# Designing a minibinder for a phosphonate transporter from Spirochaetota

Target sequence: MNFSDLDLFEKLIIASDDDLDAVNFGIIGINNQNNVVIYNKAEEEYSSYHRNSVVGKNLFLDIAPCMNNYMVALKFEERDSFDETIPYVLSFKVKPAPVQLRLIKKDGNGFVLIKKG

Starting minibinder: SLDRLYEIVIDVVREWLRENGMEEEEDGKELLELLREAFEIFEEEFREGVDEELVIRSFFQQSVNIIRQILGEEEAREIVRRIRERLQ

The two are predicted to dock like this:
Amino acid sequence: MNFSDLDLFEKLIIASDDDLDAVNFGIIGINNQNNVVIYNKAEEEYSSYHRNSVVGKNLFLDIAPCMNNYMVALKFEERDSFDETIPYVLSFKVKPAPVQLRLIKKDGNGFVLIKKG
Amino acid sequence: SLDRLYEIVIDVVREWLRENGMEEEEDGKELLELLREAFEIFEEEFREGVDEELVIRSFFQQSVNIIRQILGEEEAREIVRRIRERLQ
Repeated sequence: MNFSDLDLFEKLIIASDDDLDAVNFGIIGINNQNNVVIYNKAEEEYSSYHRNSVVGKNLFLDIAPCMNNYMVALKFEERDSFDETIPYVLSFKVKPAPVQLRLIKKDGNGFVLIKKG
Repeated sequence: SLDRLYEIVIDVVREWLRENGMEEEEDGKELLELLREAFEIFEEEFREGVDEELVIRSFFQQSVNIIRQILGEEEAREIVRRIRERLQ
């Protein structure tokens, strides 16, 4: 599966943990309360957080406050469905970097997908 | 204005970096580049019609986050203090 796939949400929903860990972009899955439920290997490597320390916590309040704003967190709070890619400077943990964020919410499932460059 | 805030942020950060011998260091150069990239993102948001006050506050928040992650918490607090003084 590729970062730009038009059907990426459908692929993410049926993917195994091994499938999610095989891709080269960060995958953060959140539930309808914005608590982390998926945190793949690529994102562990980028952020230096282990998934065991992240799953169950609120993404925007506890893990990545740099995304707690109108561009990211507010969309997940105010909207039930979207699939949008935006440029962003990601600044949580030790490695601020310019990225592309793909933000997806559908059917109570949310994803923040992170591609460097 | 967003432009004025960006100029102040960059001026204060450069001044701090120079005082601490970091202006020519890789981390200092990276910090300035990241702040410029964040500014460009928020400049486009403003051009696309997002409310100017919201854009300014969000750019400032992101700038503080970037400064903190590159330089550290205490360093960011001092830089923010200087920025706020210049805005008065």

All structures and binding outcomes here are computed predictions, not laboratory measurements.

## Around the target's Lys95 and Pro96

Q: In the binder, Glu30 on helix 2 has no steady target contact, while Gln69 on helix 3 lies against the target's Ser91 and Pro96 and hydrogen-bonds to the Ser91 backbone. Is the E30D, Q69G variant worth pursuing for binding?

A: Yes, it is predicted to bind better and becomes the best design so far. Gly69 only grazes Pro96, but Asp30 forms a salt bridge with target Lys95, which binder Ile70 now also touches. Binder Gln62 shifts its backbone hydrogen bond from target Cys66 to Val89. Charge pairing or relieved crowding could explain the gain.

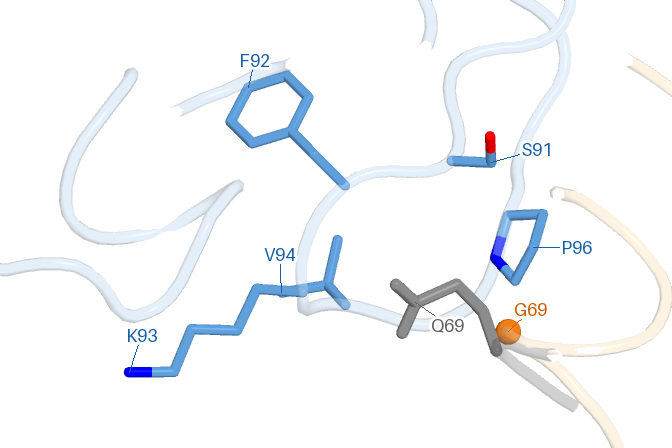
Q69G near target Ser91 and Pro96, with the old side chain gray, the new one orange and target residues blue. Each close-up shows one of several predicted models, with close polar atoms joined by dashes; the text follows the consensus of the predictions, so the two can differ.

Q: Binder Asp27 forms a salt bridge with target Lys95, and binder Gln62 touches Tyr88 and hydrogen-bonds to the Val89 backbone. True or false: the D27E, Q62D variant and the best design so far bind about equally?

A: False; predicted binding is worse, so both mutations are dropped. Glu27 keeps the charge but loses the salt bridge, and Asp62 only brushes Val89. Either loss could be responsible.

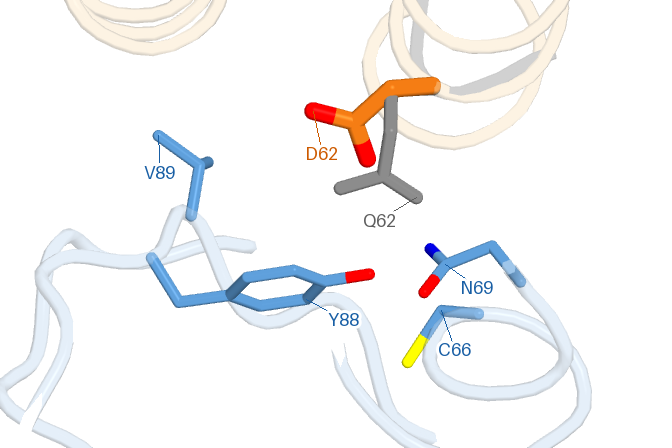
Q62D near target Tyr88 and Val89.

## The strands carrying the target's Val89 and Pro98

Q: On binder helix 2, Leu34 rests on target Pro96 and Ala97, and Glu37 on Pro98. Does L34E with E37A favour or disfavour binding?

A: It strongly disfavours predicted binding and is discarded. The model cannot place this binder reliably, so its contacts are unknown. A charge against a nonpolar patch is a plausible cost, as is reduced cover for Pro98.

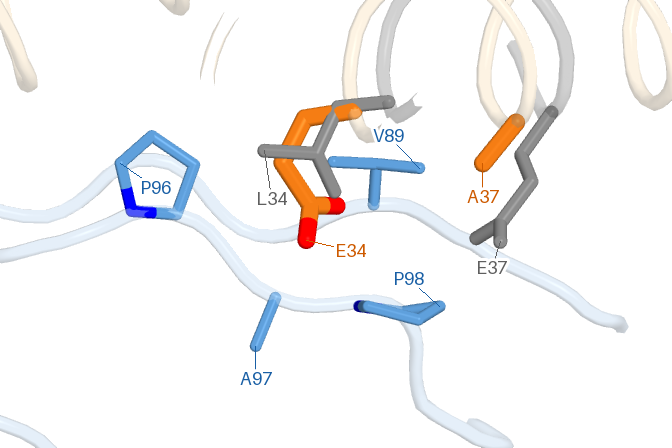
L34E and E37A near target Pro96, Ala97 and Pro98.

Q: Binder Leu34 meets target Pro96 and Ala97, while Ile66 on binder helix 3 meets Val89. Is L34W with I66N worth pursuing?

A: No, it is expected to bind far worse and is dropped. No trustworthy binding arrangement emerges. Tryptophan may be too bulky, and polar asparagine may be a poor partner for valine.

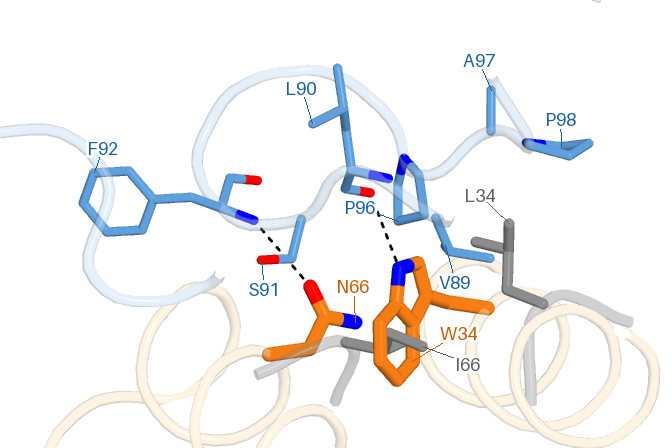
L34W and I66N near target Val89, Pro96 and Ala97.

Q: Binder Glu37 touches target Pro98, and Val50, in a binder loop, touches Tyr70. True or false: E37Y with V50T binds about as well as the best design so far?

A: True, the predictions are about equal, and neither mutation is kept. Tyr37 reaches Val89 as well as Pro98, and Thr50, shaped much like valine, stays on Tyr70. The added contact brings no evident net benefit.

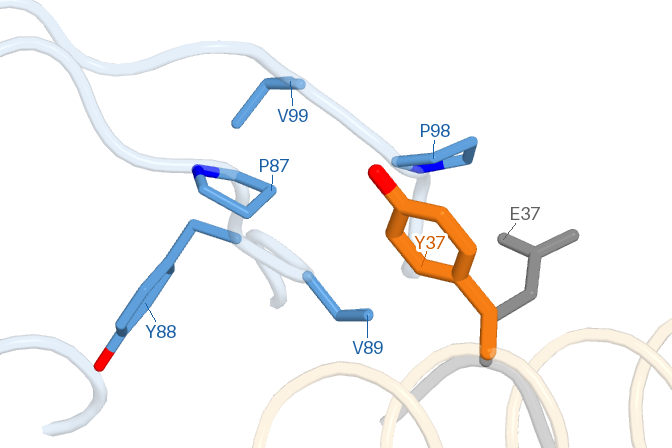
E37Y near target Val89 and Pro98.

Q: Ile41 on binder helix 2 lies against target Pro87 and Tyr88, and binder Ile66 against Val89. How does I41V with I66R affect binding?

A: It heavily disfavours modelled binding and is set aside. The binder's placement is too uncertain to read contacts from. Valine may leave a gap, while arginine brings a long, charged side chain to a hydrophobic spot.

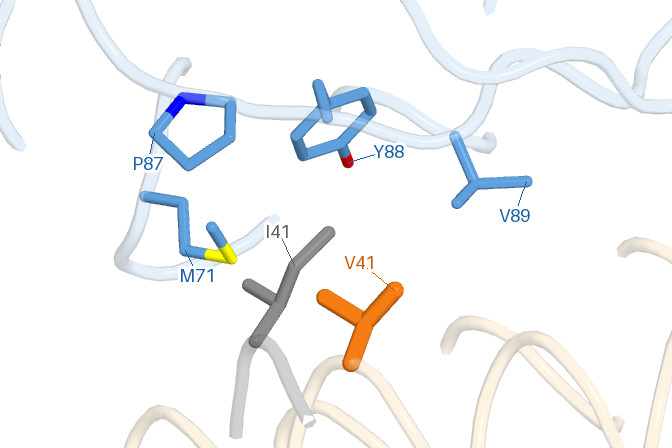
I41V near target Pro87 and Tyr88.

Q: Binder Glu37 sits against target Pro98. Is E37I alone worth pursuing?

A: Yes, predicted binding improves, making this the best design so far. Ile37 touches Val89 and Pro98, although binder Gln62 loses its hydrogen bond to the Val89 backbone. Tyrosine reaches the same pair without a gain, so isoleucine's compact, branched, nonpolar shape probably matters.

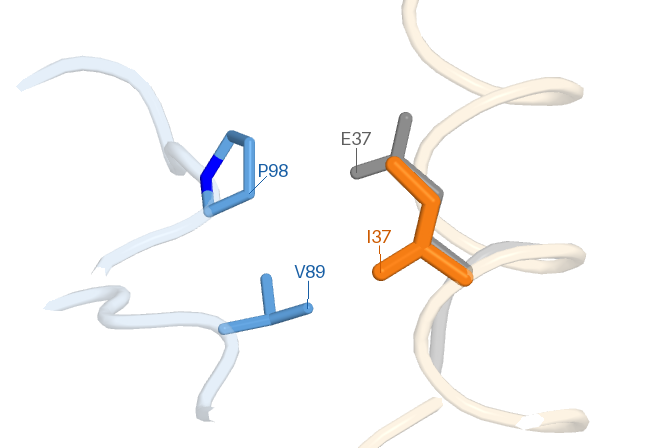
E37I near target Val89 and Pro98.

Q: Binder Ile66 rests on target Val89. True or false: I66M binds about as well as the best design so far?

A: False; it is predicted to bind far worse, so isoleucine stays. Met66 still touches Val89 and adds Pro96, so the contacts do not explain the loss. Together with the asparagine and arginine variants, this suggests that the site needs isoleucine's shape as well as its hydrophobicity.

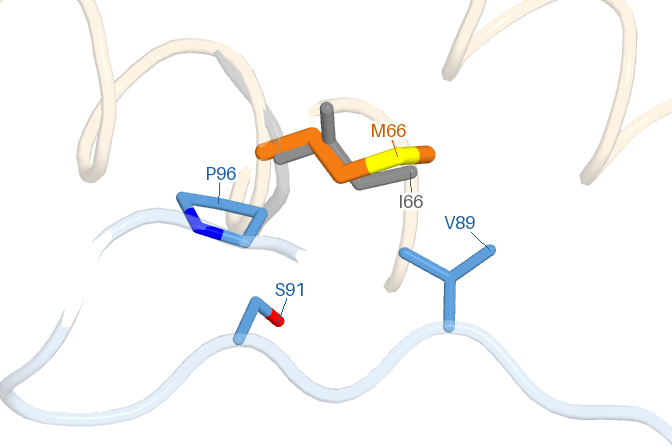
I66M near target Val89 and Pro96.

## The target's Tyr70 loop and the binder's periphery

Q: Binder Phe42 on helix 2 contacts target Tyr70 and Met71, and binder Val50 contacts Tyr70. Does F42Y with V50P favour or disfavour binding?

A: It disfavours computed binding and is not kept. Both new residues retain those partners, and binder Ile41 gains Met71, but binder Glu45 loses its hydrogen bond to Tyr70. The added hydroxyl or a stiffer loop may disturb the fit there.

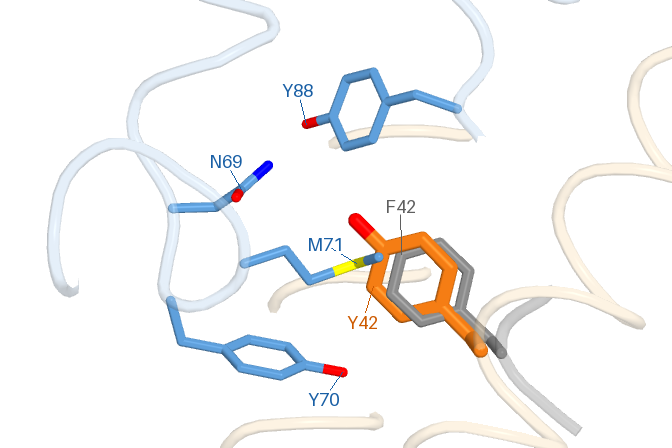
F42Y near target Tyr70 and Met71.

Q: Arg84 on binder helix 4 has no lasting contact with the target. Is R84V worth pursuing?

A: Not for binding; the prediction is essentially unchanged, and arginine stays. Val84 also lies clear of the target, which probably explains why losing the charge matters so little.

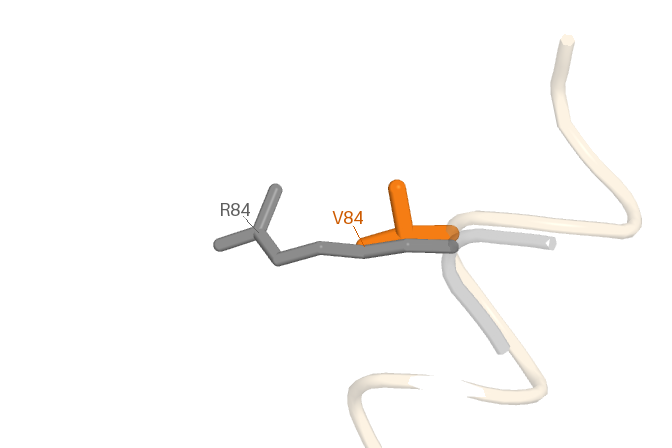
R84V, with no target residue close enough to be drawn.

Q: On binder helix 3, Ser58 touches target Tyr70 and Gln62 hydrogen-bonds to Tyr88. True or false: S58G with Q62N binds about as well as the best design so far?

A: True, modelled binding is about equal, and the variant is not adopted. Gly58 leaves Tyr70, while Asn62 bonds to the Val89 backbone instead. Binder Gln61 gains hydrogen bonds to target Asn69 and the Asn68 backbone, and binder Asn65 settles against Cys66. Gains and losses may cancel.

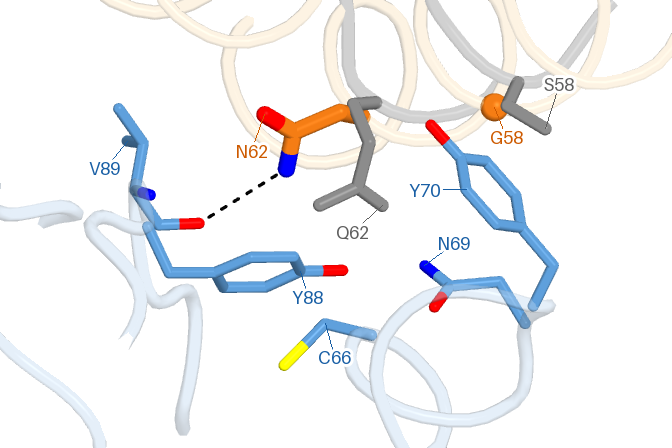
Q62N and S58G near target Tyr70, Tyr88 and Val89.

Q: Binder Ala38 on helix 2 just grazes target Val89, and Leu54 on helix 3 lies against Tyr70. What does A38M with L54M do for binding?

A: It disfavours predicted binding and is dropped. Met38 reaches Tyr88 and Val89, and Met54 keeps Tyr70. Binder Ile41 gains Met71, while binder Gln62 trades its Tyr88 hydrogen bond for contact with Cys66. The larger residue at 38 may crowd the interface.

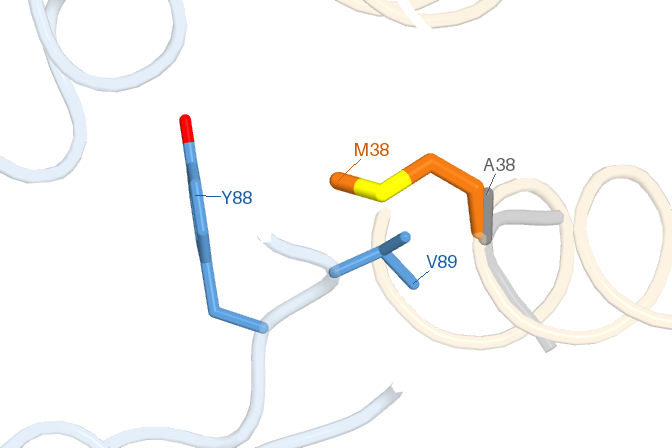
A38M near target Tyr88 and Val89.

## Along the binder's helices

Q: Binder Ile41 contacts target Pro87 and Tyr88, and binder Gly69 makes only glancing contact with Pro96. Is I41V with G69T worth pursuing?

A: No, it is expected to bind far worse and is discarded. Val41 touches Met71 and Pro87 but not Tyr88, and Thr69 presses on Pro96. Binder Gln62 loses its Tyr88 hydrogen bond, and binder Ile70 leaves Lys95. Too little bulk at 41, too much at 69, or both may unsettle the fit.

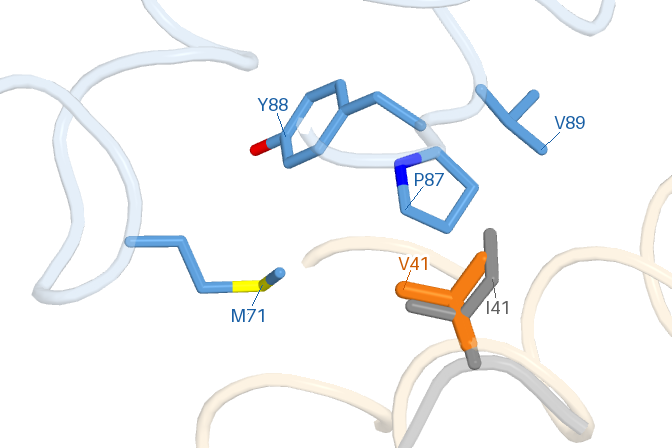
I41V near target Met71, Pro87 and Tyr88.

Q: Binder Leu34 covers target Pro96 and Ala97, and binder Ile37 covers Val89 and Pro98. True or false: L34F with I37M binds about as well as the best design so far?

A: False; predicted binding is far worse, and neither mutation is retained. Phe34 exchanges Ala97 for Pro98, and Met37 loses Val89, although binder Ile41 gains Met71. This patch seems to prefer branched aliphatic side chains, though the two effects cannot be separated.

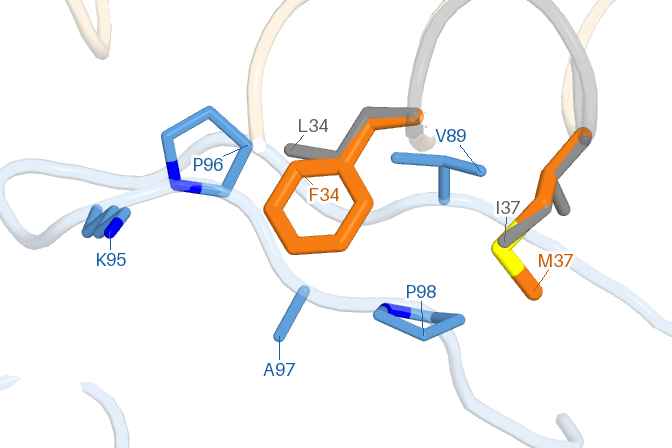
L34F and I37M near target Val89, Pro96, Ala97 and Pro98.

Q: On binder helix 3, Ser58 contacts target Tyr70, while Asn65 only skims Cys66 and Ser91. Does S58A with N65F favour or disfavour binding?

A: It favours predicted binding and becomes the best design so far. Ala58 keeps Tyr70, and Phe65 lies against target Pro65 and Cys66. Binder Ile41 gains Met71, and binder Gln61 hydrogen-bonds to Asn69 and the Asn68 backbone. The ring may bury nonpolar surface and alanine may steady the helix, but neither is tested alone.

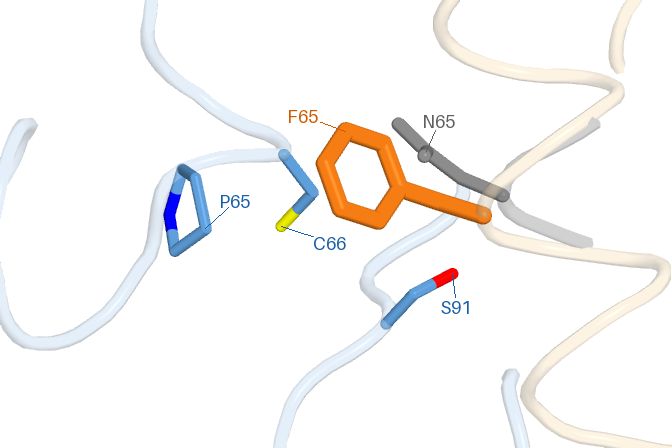
N65F near target Pro65 and Cys66.

Q: Binder Ile41 contacts target Met71, Pro87 and Tyr88, and binder Leu54 contacts Tyr70. Is I41S with L54I worth pursuing?

A: No, modelled binding is far worse, so it is dropped. Ile54 stays on Tyr70, but Ser41 keeps only Pro87, hydrogen-bonding to its backbone. Binder Leu34 and Phe42 gain interactions, while binder Asp30, Glu45 and Gln61 lose some. As with valine, a smaller residue at 41 probably leaves hydrophobic space unfilled.

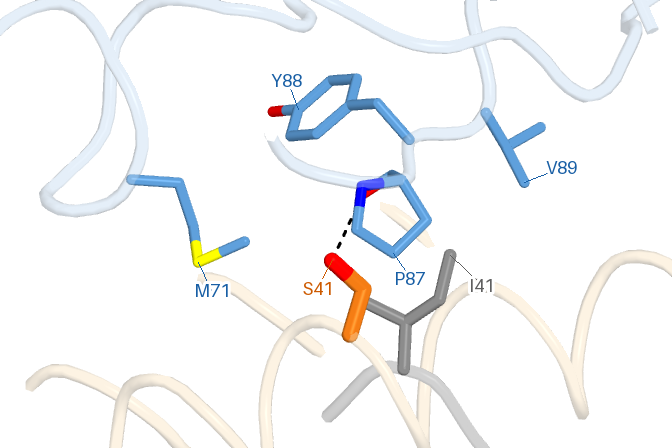
I41S near target Met71, Pro87 and Tyr88.

Q: Binder Leu54 touches target Tyr70, while Phe60, also on helix 3, has no steady target partner. True or false: L54M with F60L binds about as well as the best design so far?

A: True, the predictions are about equal, and the variant is not kept. Met54 holds Tyr70, and Leu60 stays off the target. Methionine seems tolerated at 54, hinting that A38M caused the earlier pair's loss.

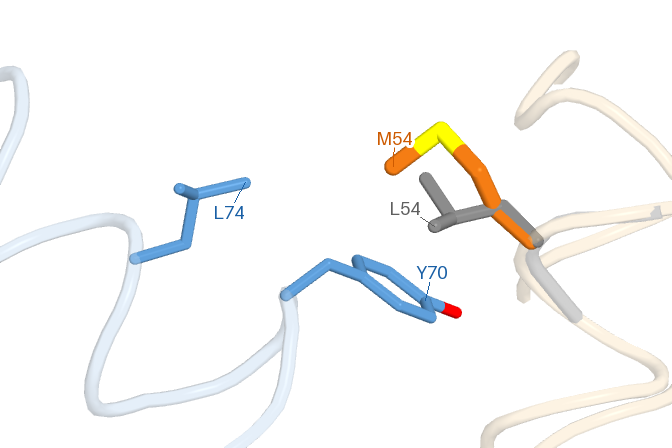
L54M near target Tyr70 and Leu74.

Q: Neither Val9 on binder helix 1 nor Arg68 on helix 3 touches the target consistently. Does V9T with R68A favour or disfavour binding?

A: It does neither in the prediction, and is not adopted. Thr9 and Ala68 make no steady target contact either, which likely explains the result.

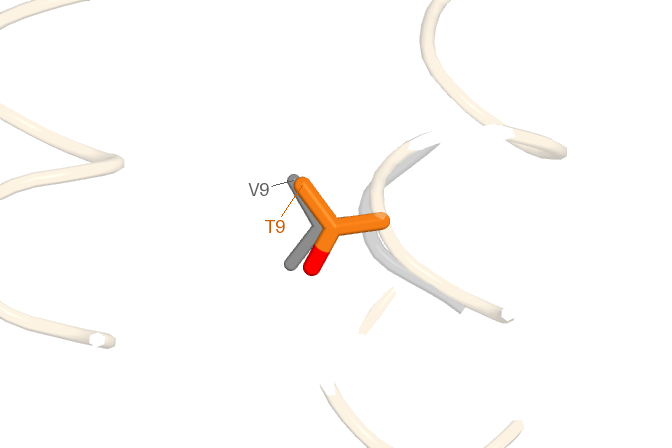
V9T, with no target residue near enough to be drawn.

## What the target wants from a binder

The best design overall carries E30D, E37I, S58A, N65F and Q69G. It is predicted to bind far better than the start, with a confidently modelled interface.

Final sequence: SLDRLYEIVIDVVREWLRENGMEEEEDGKDLLELLRIAFEIFEEEFREGVDEELVIRAFFQQSVFIIRGILGEEEAREIVRRIRERLQ

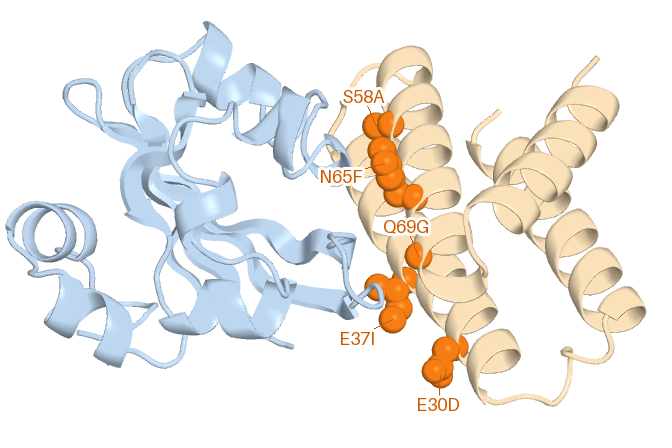
The final complex, with the target pale blue, the binder pale orange and side chains that differ from the start as orange spheres.

The predictions favour branched hydrophobic residues on binder helices 2 and 3: Leu34 on target Pro96, Ile37 on Pro98, Ile41 on Met71, Pro87 and Tyr88, and Ile66 on Val89. The evidence is clearest at 37 and 66, where single mutations isolate the effect.

Around this core, they favour binder aspartates at 27 and 30 to pair with target Lys95, phenylalanine at 65 against target Pro65 and Cys66, and small residues at 38, 58 and 69. Binder Phe42, Val50 and Leu54 provide nonpolar cover for target Tyr70, while binder Glu45, Gln61 and Gln62 supply hydrogen bonds to Tyr70, the Asn68–Asn69 loop and Tyr88 respectively.

The predictions argue against charge or aromatic bulk at binder position 34, smaller residues at 41, and methionine, asparagine or arginine at 66, though most of these appear only in paired mutations. Extra contacts alone are no guarantee of better predicted binding, and the mutations tried away from the interface make little difference.